The target is an HD domain-containing protein from Bacillaceae.

Target sequence: MANEQVLTAQQVIDKAREYLSAEHIQFIERAYEYAENAHKEQYRKSGEPYIIHPIQVAGILVDLEMDPSTIAGGFLHDVVEDTDVTLQDLKRAF

Starting minibinder: QSYAEFLLVSINLTKILIEAIKEVPEVAGSFNPDELKKNMKEKVEERLKKAIASFDLDEKDKKEYLKKWIKAVYRVLDRLIDEIKEKKQ

Co-folded model of the target and the binder:
Amino acid sequence: MANEQVLTAQQVIDKAREYLSAEHIQFIERAYEYAENAHKEQYRKSGEPYIIHPIQVAGILVDLEMDPSTIAGGFLHDVVEDTDVTLQDLKRAF
Amino acid sequence: QSYAEFLLVSINLTKILIEAIKEVPEVAGSFNPDELKKNMKEKVEERLKKAIASFDLDEKDKKEYLKKWIKAVYRVLDRLIDEIKEKKQ
Repeated sequence: MANEQVLTAQQVIDKAREYLSAEHIQFIERAYEYAENAHKEQYRKSGEPYIIHPIQVAGILVDLEMDPSTIAGGFLHDVVEDTDVTLQDLKRAF
Repeated sequence: QSYAEFLLVSINLTKILIEAIKEVPEVAGSFNPDELKKNMKEKVEERLKKAIASFDLDEKDKKEYLKKWIKAVYRVLDRLIDEIKEKKQ
């Protein structure tokens, strides 16, 4: 069962924890949870849950040691385009 | 809400990065990759500049964010293009 696995949100956030404060991590976690819920029941053509894409994007941004707002933006970047969520909804939530 | 504005601008900048990443295989596989890479970087930098300028942030934050994002985007694009070239070996 030791297969190479798809990057997980936990792995991304754990890497961010190496250089960000607990308060910043809490903000990032809120962004991830929002994106996961908004993309709930959405799937790629390959059959994988859509949330995998935002996770991969956030992983790139964490590898670059970007700021918390940027990493949150990575998790959320398709929420407005691909769900019923608006930019105003995001502004209100965050 | 300054946190909200940084989040909103970063969403737009992330979209610009993702679109640029989609172009990487074509650039890396072209007959003139150095010229196409230069053109891609100039296009991305202009898009980043315009996107940041449109947000309600003070000028210091705009300058810092733009500089950071240009550096990050160049680093990502160079790395990805190099990885494709190395796989041909």

Every structure and outcome here is a computed prediction, untested by experiment.

Binder Ile11, in helix 1, rests on target Gly73 and His77, while Val76, in helix 3, meets target Leu64. Where does I11Q/V76W land relative to the baseline, the best design so far?

Result: Far below it, with no reliable predicted pose. Burying a polar glutamine or crowding in a tryptophan could each be responsible.

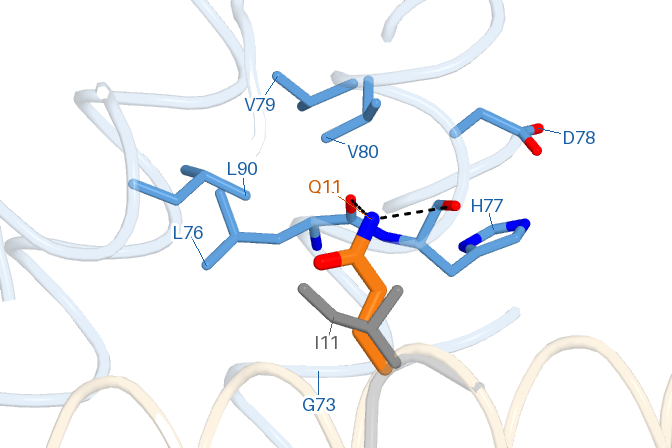
I11Q near target Gly73 and His77, with the old side chain gray, the new one orange and target residues blue. These views use one predicted model apiece and draw its polar contacts as dashes; the text counts only contacts that most of the models share.

Binder Phe6 grazes target Ser69, Lys15 forms a salt bridge with target Glu81, Ile18 touches target Val57, and Tyr65 hydrogen-bonds to target Asp67 and Thr70. If only better predicted binding counts, does F6V/K15Q/I18Y/Y65Q qualify?

Result: No, it drops sharply, and no dependable complex emerges. Losing the charge pair is one of several possible causes.

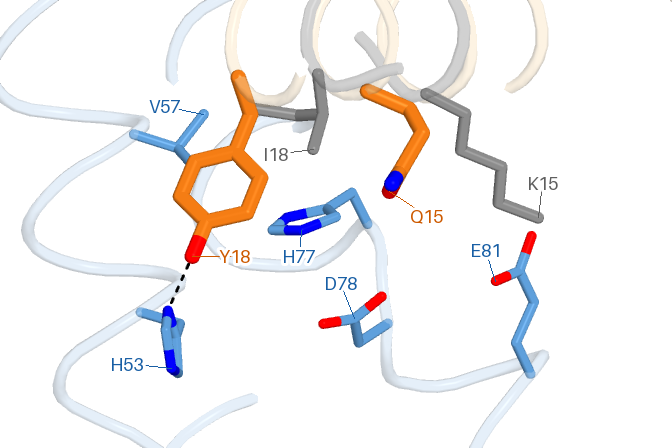
I18Y and K15Q beside target Val57 and Glu81.

I11A/A72K changes binder Ile11, over target Gly73 and His77, and Ala72, against target Met66. Is the predicted binding stronger or weaker?

Result: Weaker. The binder shifts, and Ala11 only skims its partners. Lys72 keeps target Met66 and bonds with Asp67 and Thr70, but that apparently cannot repay the packing lost along helix 1.

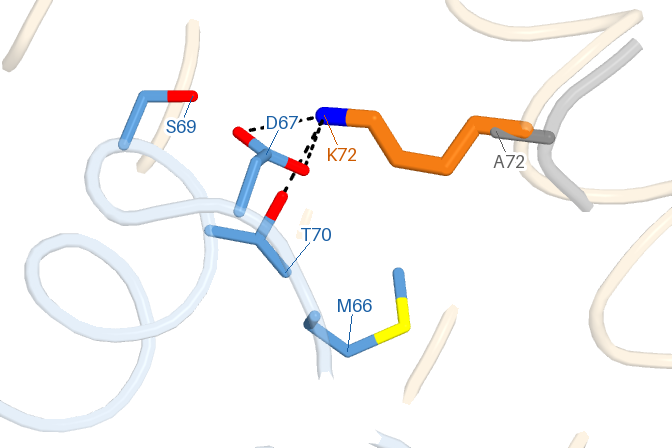
A72K near target Met66, Asp67 and Thr70, with the old binder laid onto the new pose.

Binder Ile18 meets target Val57, and Trp69 covers target Met66 and Thr70. Where does I18F/W69L rank against the baseline?

Result: Far below, without a credible predicted pose. Leucine may leave a hollow where tryptophan sat, or phenylalanine may crowd its site.

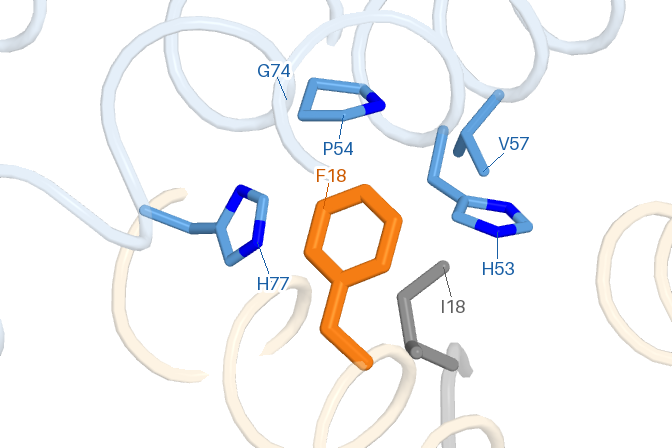
I18F among target His53, Val57 and His77.

K15I/I18L/K68E alters the binder lysines paired with target Glu81 and Asp67, plus the isoleucine on target Val57. Does it make the cut as an improvement?

Result: No, predicted binding falls steeply and the placement is uncertain. Both positive charges are gone, and binder Glu68 plausibly repels target Asp67.

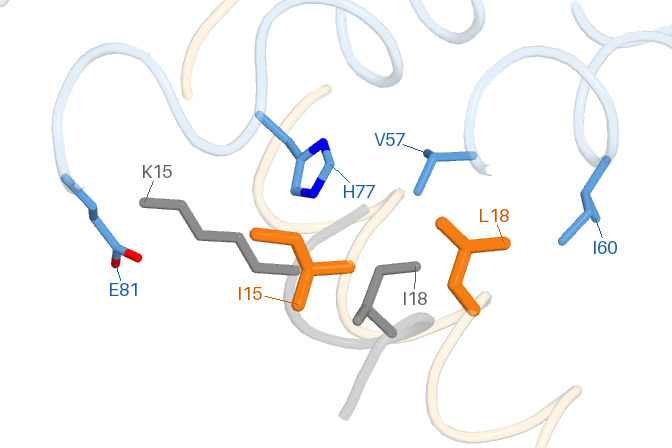
I18L and K15I near target Val57 and Glu81.

Binder Phe6 and Leu17 brush target Ser69 and Leu61 respectively, Leu8 lies against target Lys91, and Arg79 has no steady partner. Should F6A/L8Y/L17P/R79M bind more strongly or more weakly?

Result: More weakly, by prediction. Tyr8 reaches target Leu87 and Met79 finds target Gln56 and Ile60, but binder Ile18 leaves target Val57. Proline, lacking a backbone hydrogen-bond donor, may distort helix 1.

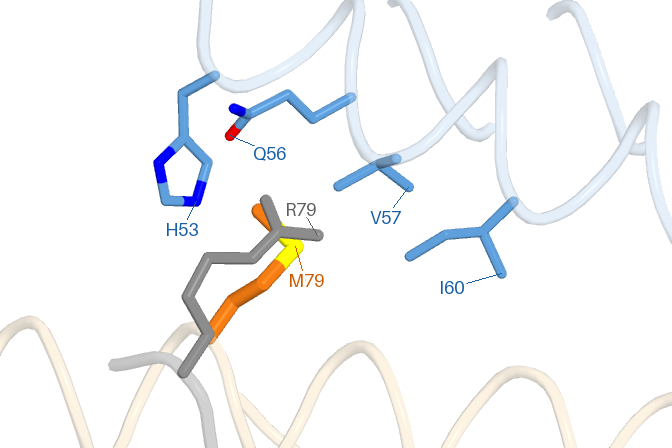
R79M near target Gln56 and Ile60, with the old binder laid onto the new pose.

L8A/I18V trims the binder side chains on target Lys91 and Val57. Where does this mutant land?

Result: On par in the prediction, so the baseline stays. Ala8 touches target Leu87 and Lys91, and Val18 touches target Val57 and His77. A salt bridge to target Glu81 disappears as binder Glu5 forms one with target Lys91, perhaps an even trade.

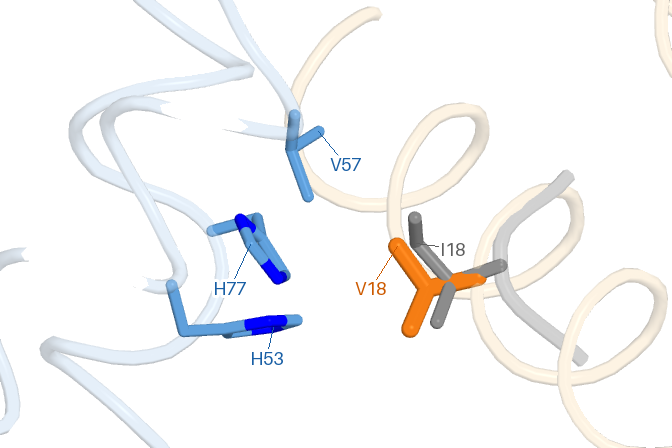
I18V beside target His53, Val57 and His77.

Binder Leu8 contacts target Lys91, while Tyr65 and Trp69 together cover target Met66, Asp67 and Thr70. Does L8Q/Y65T/W69S earn a place by improving binding?

Result: No, predicted binding plunges, and no pose is trustworthy. Replacing three large side chains with polar ones probably removes too much hydrophobic surface.

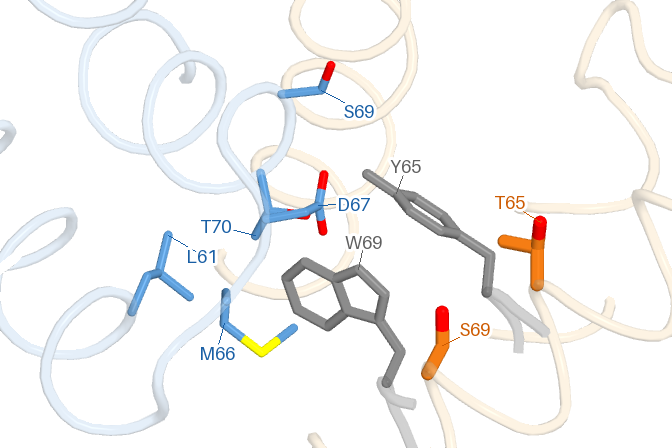
Y65T and W69S near target Met66, Asp67 and Thr70, with the mutant laid onto the earlier pose.

Binder Ala4 and Phe6 lightly touch target Lys91 and Ser69, Ile11 sits on target Gly73 and His77, and Tyr65 bonds to target Asp67 and Thr70. Is A4G/F6Y/I11L/Y65F a stronger or weaker predicted binder?

Result: Weaker. Leu11 adds target Leu76, but Phe65, lacking the hydroxyl, loses its hold on the target. That loss, or a helix loosened by glycine, may outweigh the added packing.

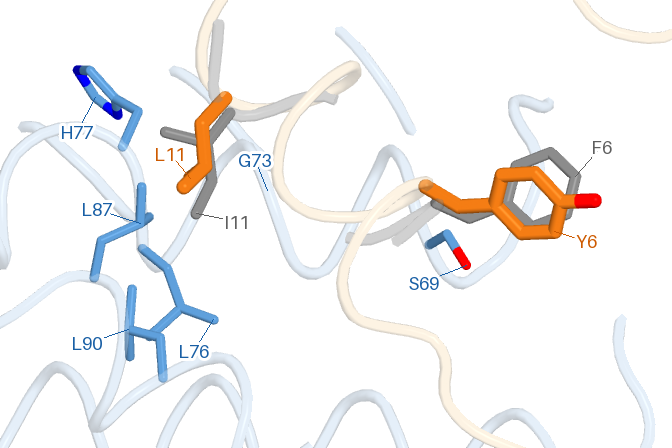
I11L and F6Y near target Ser69, Gly73 and Leu76.

Binder Gln1 has no stable contact, Lys15 pairs with target Glu81, Ile18 meets target Val57, and Lys68 engages target Met66 and Asp67. Where is Q1M/K15N/I18Y/K68V predicted to fall?

Result: Below the baseline. Tyr18 fits against target Val57 and His77, and Val68 retains target Met66. Both salt bridges vanish, however, which is a likely cost.

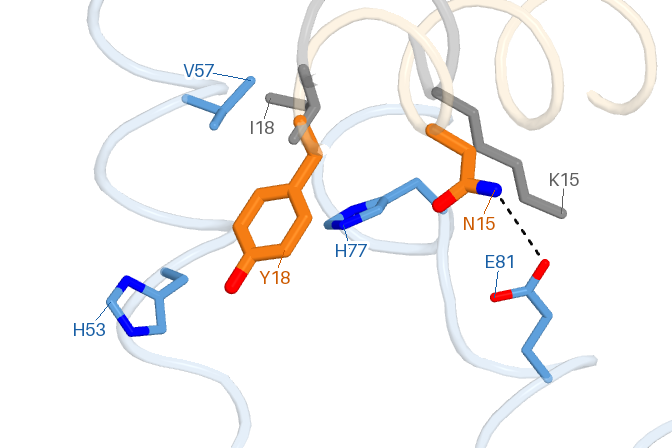
I18Y and K15N beside target Val57, His77 and Glu81.

Binder Ser10 leans on target Thr70, and Leu66 makes no lasting target contact. Does S10N/L66F qualify as a gain?

Result: No, predicted binding is flat. Asn10 hydrogen-bonds to target Ser69 and Thr70, while binder Tyr65 loses its hydrogen bonds, so the effects may cancel. The starting design remains the baseline.

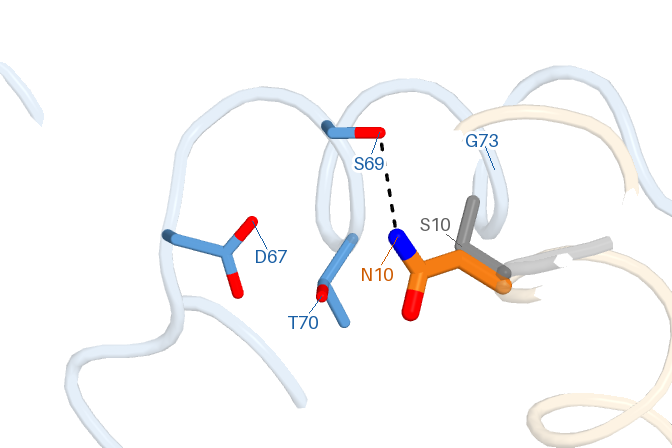
S10N next to target Ser69 and Thr70.

Binder Leu7 nestles among target Ala72, Leu76 and Phe94. Ser10 and Ile18 meet target Thr70 and Val57, and Gln1 is unengaged. Does Q1D/L7F/S10H/I18M strengthen or weaken predicted binding?

Result: It weakens it greatly, leaving no convincing pose. The rings at positions 7 and 10 may be too large for their sites, though neither is tested alone.

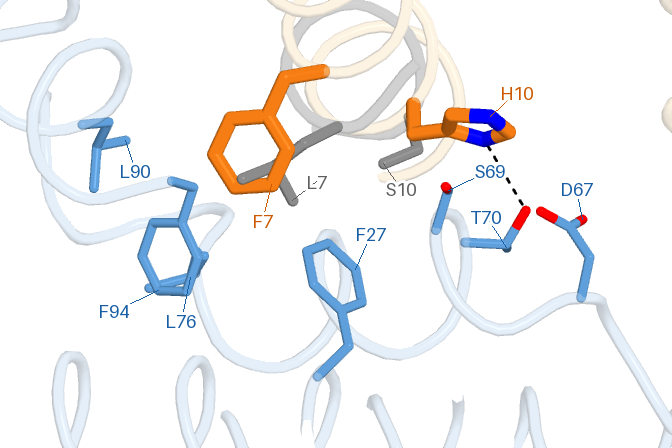
L7F and S10H near target Thr70, Leu76 and Phe94.

Binder Ala4 just reaches target Lys91, and Ile11 lies over target Gly73 and His77. Where does A4M/I11M land in the predictions?

Result: Above the baseline, which it replaces. Met4 packs against target Lys91 and Phe94, and Met11 keeps the old contacts while adding target Leu76 and Leu90. Long, flexible side chains seem to reach hydrophobic surface that the shorter ones miss.

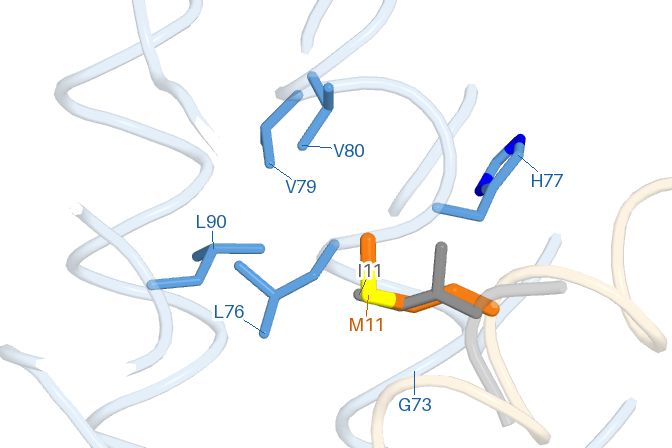
I11M among target Gly73, Leu76, His77 and Leu90.

In this baseline, binder Ser10 hydrogen-bonds to target Thr70, and Ile18 touches target His53, Val57 and His77. Binder Asn12 and Val27 lack steady partners. Does S10N/N12E/I18V/V27L make the cut?

Result: Yes, predicted binding rises, and all four changes carry forward. Asn10 bonds to both target Ser69 and Thr70, and Val18 keeps target Val57 and His77. Glu12 sits near target Glu81 despite their like charges. The extra hydrogen bond may help, but S10N and I18V each appeared in a mutant that only tied, so the source of the gain is unclear.

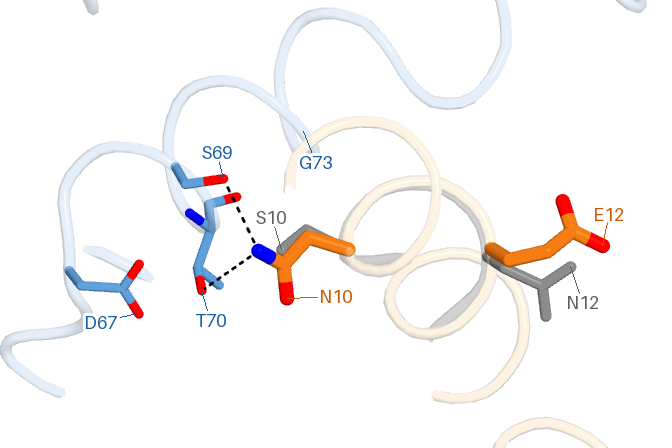
S10N and N12E, with target Ser69 and Thr70.

Binder Asn10 holds target Ser69 and Thr70, Thr14 meets target His77, Leu17 grazes target Leu61, and Ala72 faces target Met66. Is N10E/T14I/L17Q/A72M expected to be stronger or weaker?

Result: Much weaker, with no settled pose. Glutamate cannot donate hydrogen bonds as asparagine does and may repel target Asp67. Added bulk at positions 14 and 72 could also interfere.

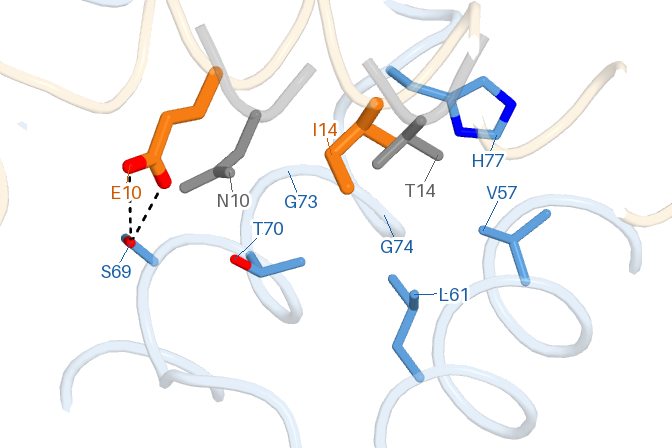
T14I and N10E near target Ser69, Thr70 and His77.

Binder Val18 rests on target Val57 and His77, while Arg79 skims target Ile60 and Asp63. Where does the prediction put V18S/R79E?

Result: Below the baseline. Ser18 trades its packing for a hydrogen bond to target His53, and Glu79 finds no partner. Lost hydrophobic contact, or an acid near target Asp63, could explain the decline.

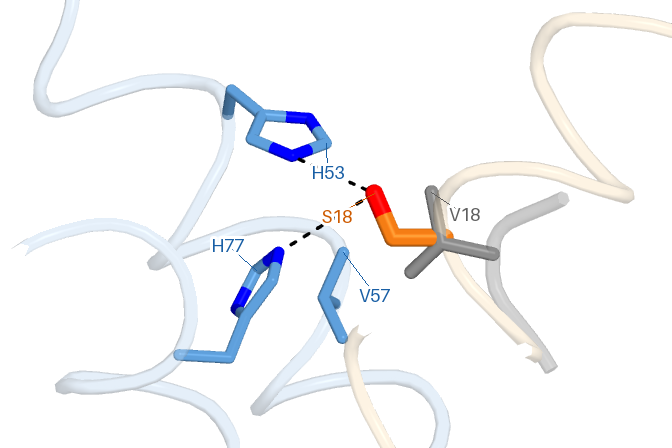
V18S beside target His53, Val57 and His77.

Binder Tyr3 touches target Phe27, Val76 touches target Leu64, and Leu48, in helix 2, has no regular target contact. Does Y3A/L48I/V76I qualify as an improvement?

Result: It does; predicted binding goes up, making this the baseline. Ala3 gives up its contact, while Ile76 spans target Ile60 and Leu64. Isoleucine's extra carbon may fill that hydrophobic patch better, although its effect is not isolated.

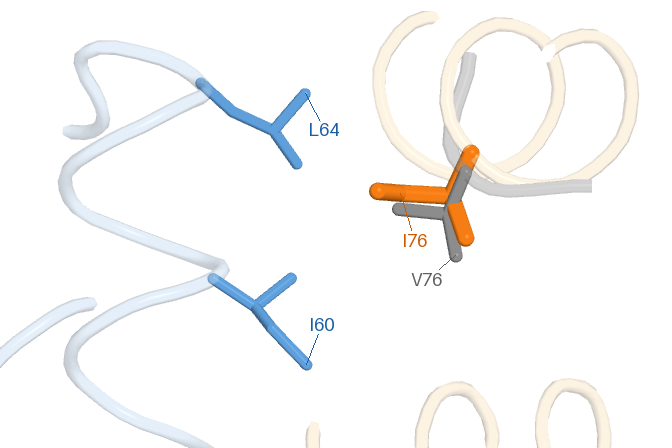
V76I against target Ile60 and Leu64.

Binder Arg75 lies along target Leu64 and hydrogen-bonds to its backbone, whereas Tyr74 has no consistent target contact. Is Y74F/R75I a stronger or weaker predicted binder?

Result: Stronger, and both changes are kept. Ile75 stays on target Leu64 without the hydrogen bond, and Phe74 remains unengaged. A nonpolar neighbor may suit that leucine, but the contacts alone do not explain the gain.

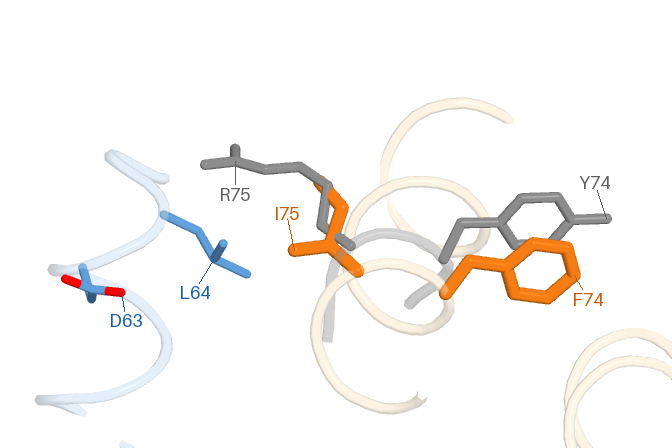
R75I and Y74F near target Asp63 and Leu64.

Binder Ile21 makes glancing contact with target Ile60, and Ile84 has no steady target partner. Where is I21R/I84A predicted to land?

Result: Below the baseline, even though Arg21 now packs against target Ile60. The contacts offer no explanation; losing two isoleucines may weaken the binder's own core.

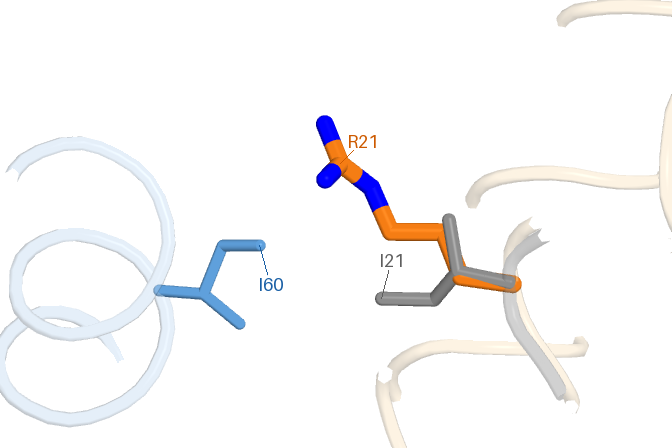
I21R beside target Ile60.

The best design is the Y74F/R75I mutant, which also inherits A4M/I11M, S10N/N12E/I18V/V27L and Y3A/L48I/V76I. It ranks far above the start and has a confidently predicted interface.

Final sequence: QSAMEFLLVNMELTKILVEAIKEVPELAGSFNPDELKKNMKEKVEERIKKAIASFDLDEKDKKEYLKKWIKAVFIILDRLIDEIKEKKQ

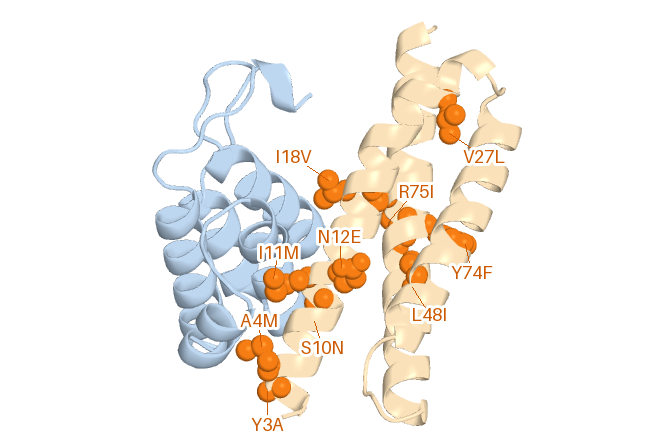
The final complex, with the target pale blue, the binder pale orange and side chains that differ from the start as orange spheres.

The predictions favor a binder with hydrophobic faces on helices 1 and 3. On helix 1, Met4, Leu7 and Met11 together cover target Leu76, Leu90 and Phe94, Thr14 meets target His77, and a compact, nonpolar Val18 suffices at target Val57. On helix 3, Trp69 lies on target Leu61 and Thr70, small Ala72 faces target Met66, and Ile75 and Ile76 cover the patch around target Leu64.

The favored polar residues have specific partners: Asn10 hydrogen-bonds to target Ser69 and Thr70, while binder Lys15, Lys68 and Arg79 pair with target Glu81, Asp67 and Asp63 respectively.

Because the changes always come in groups, the warnings are inferences. The predictions argue against acids at binder positions 10, 68 and 79, small or polar residues at 11, aromatic rings or serine at 18, proline within helix 1, and shrinking Trp69.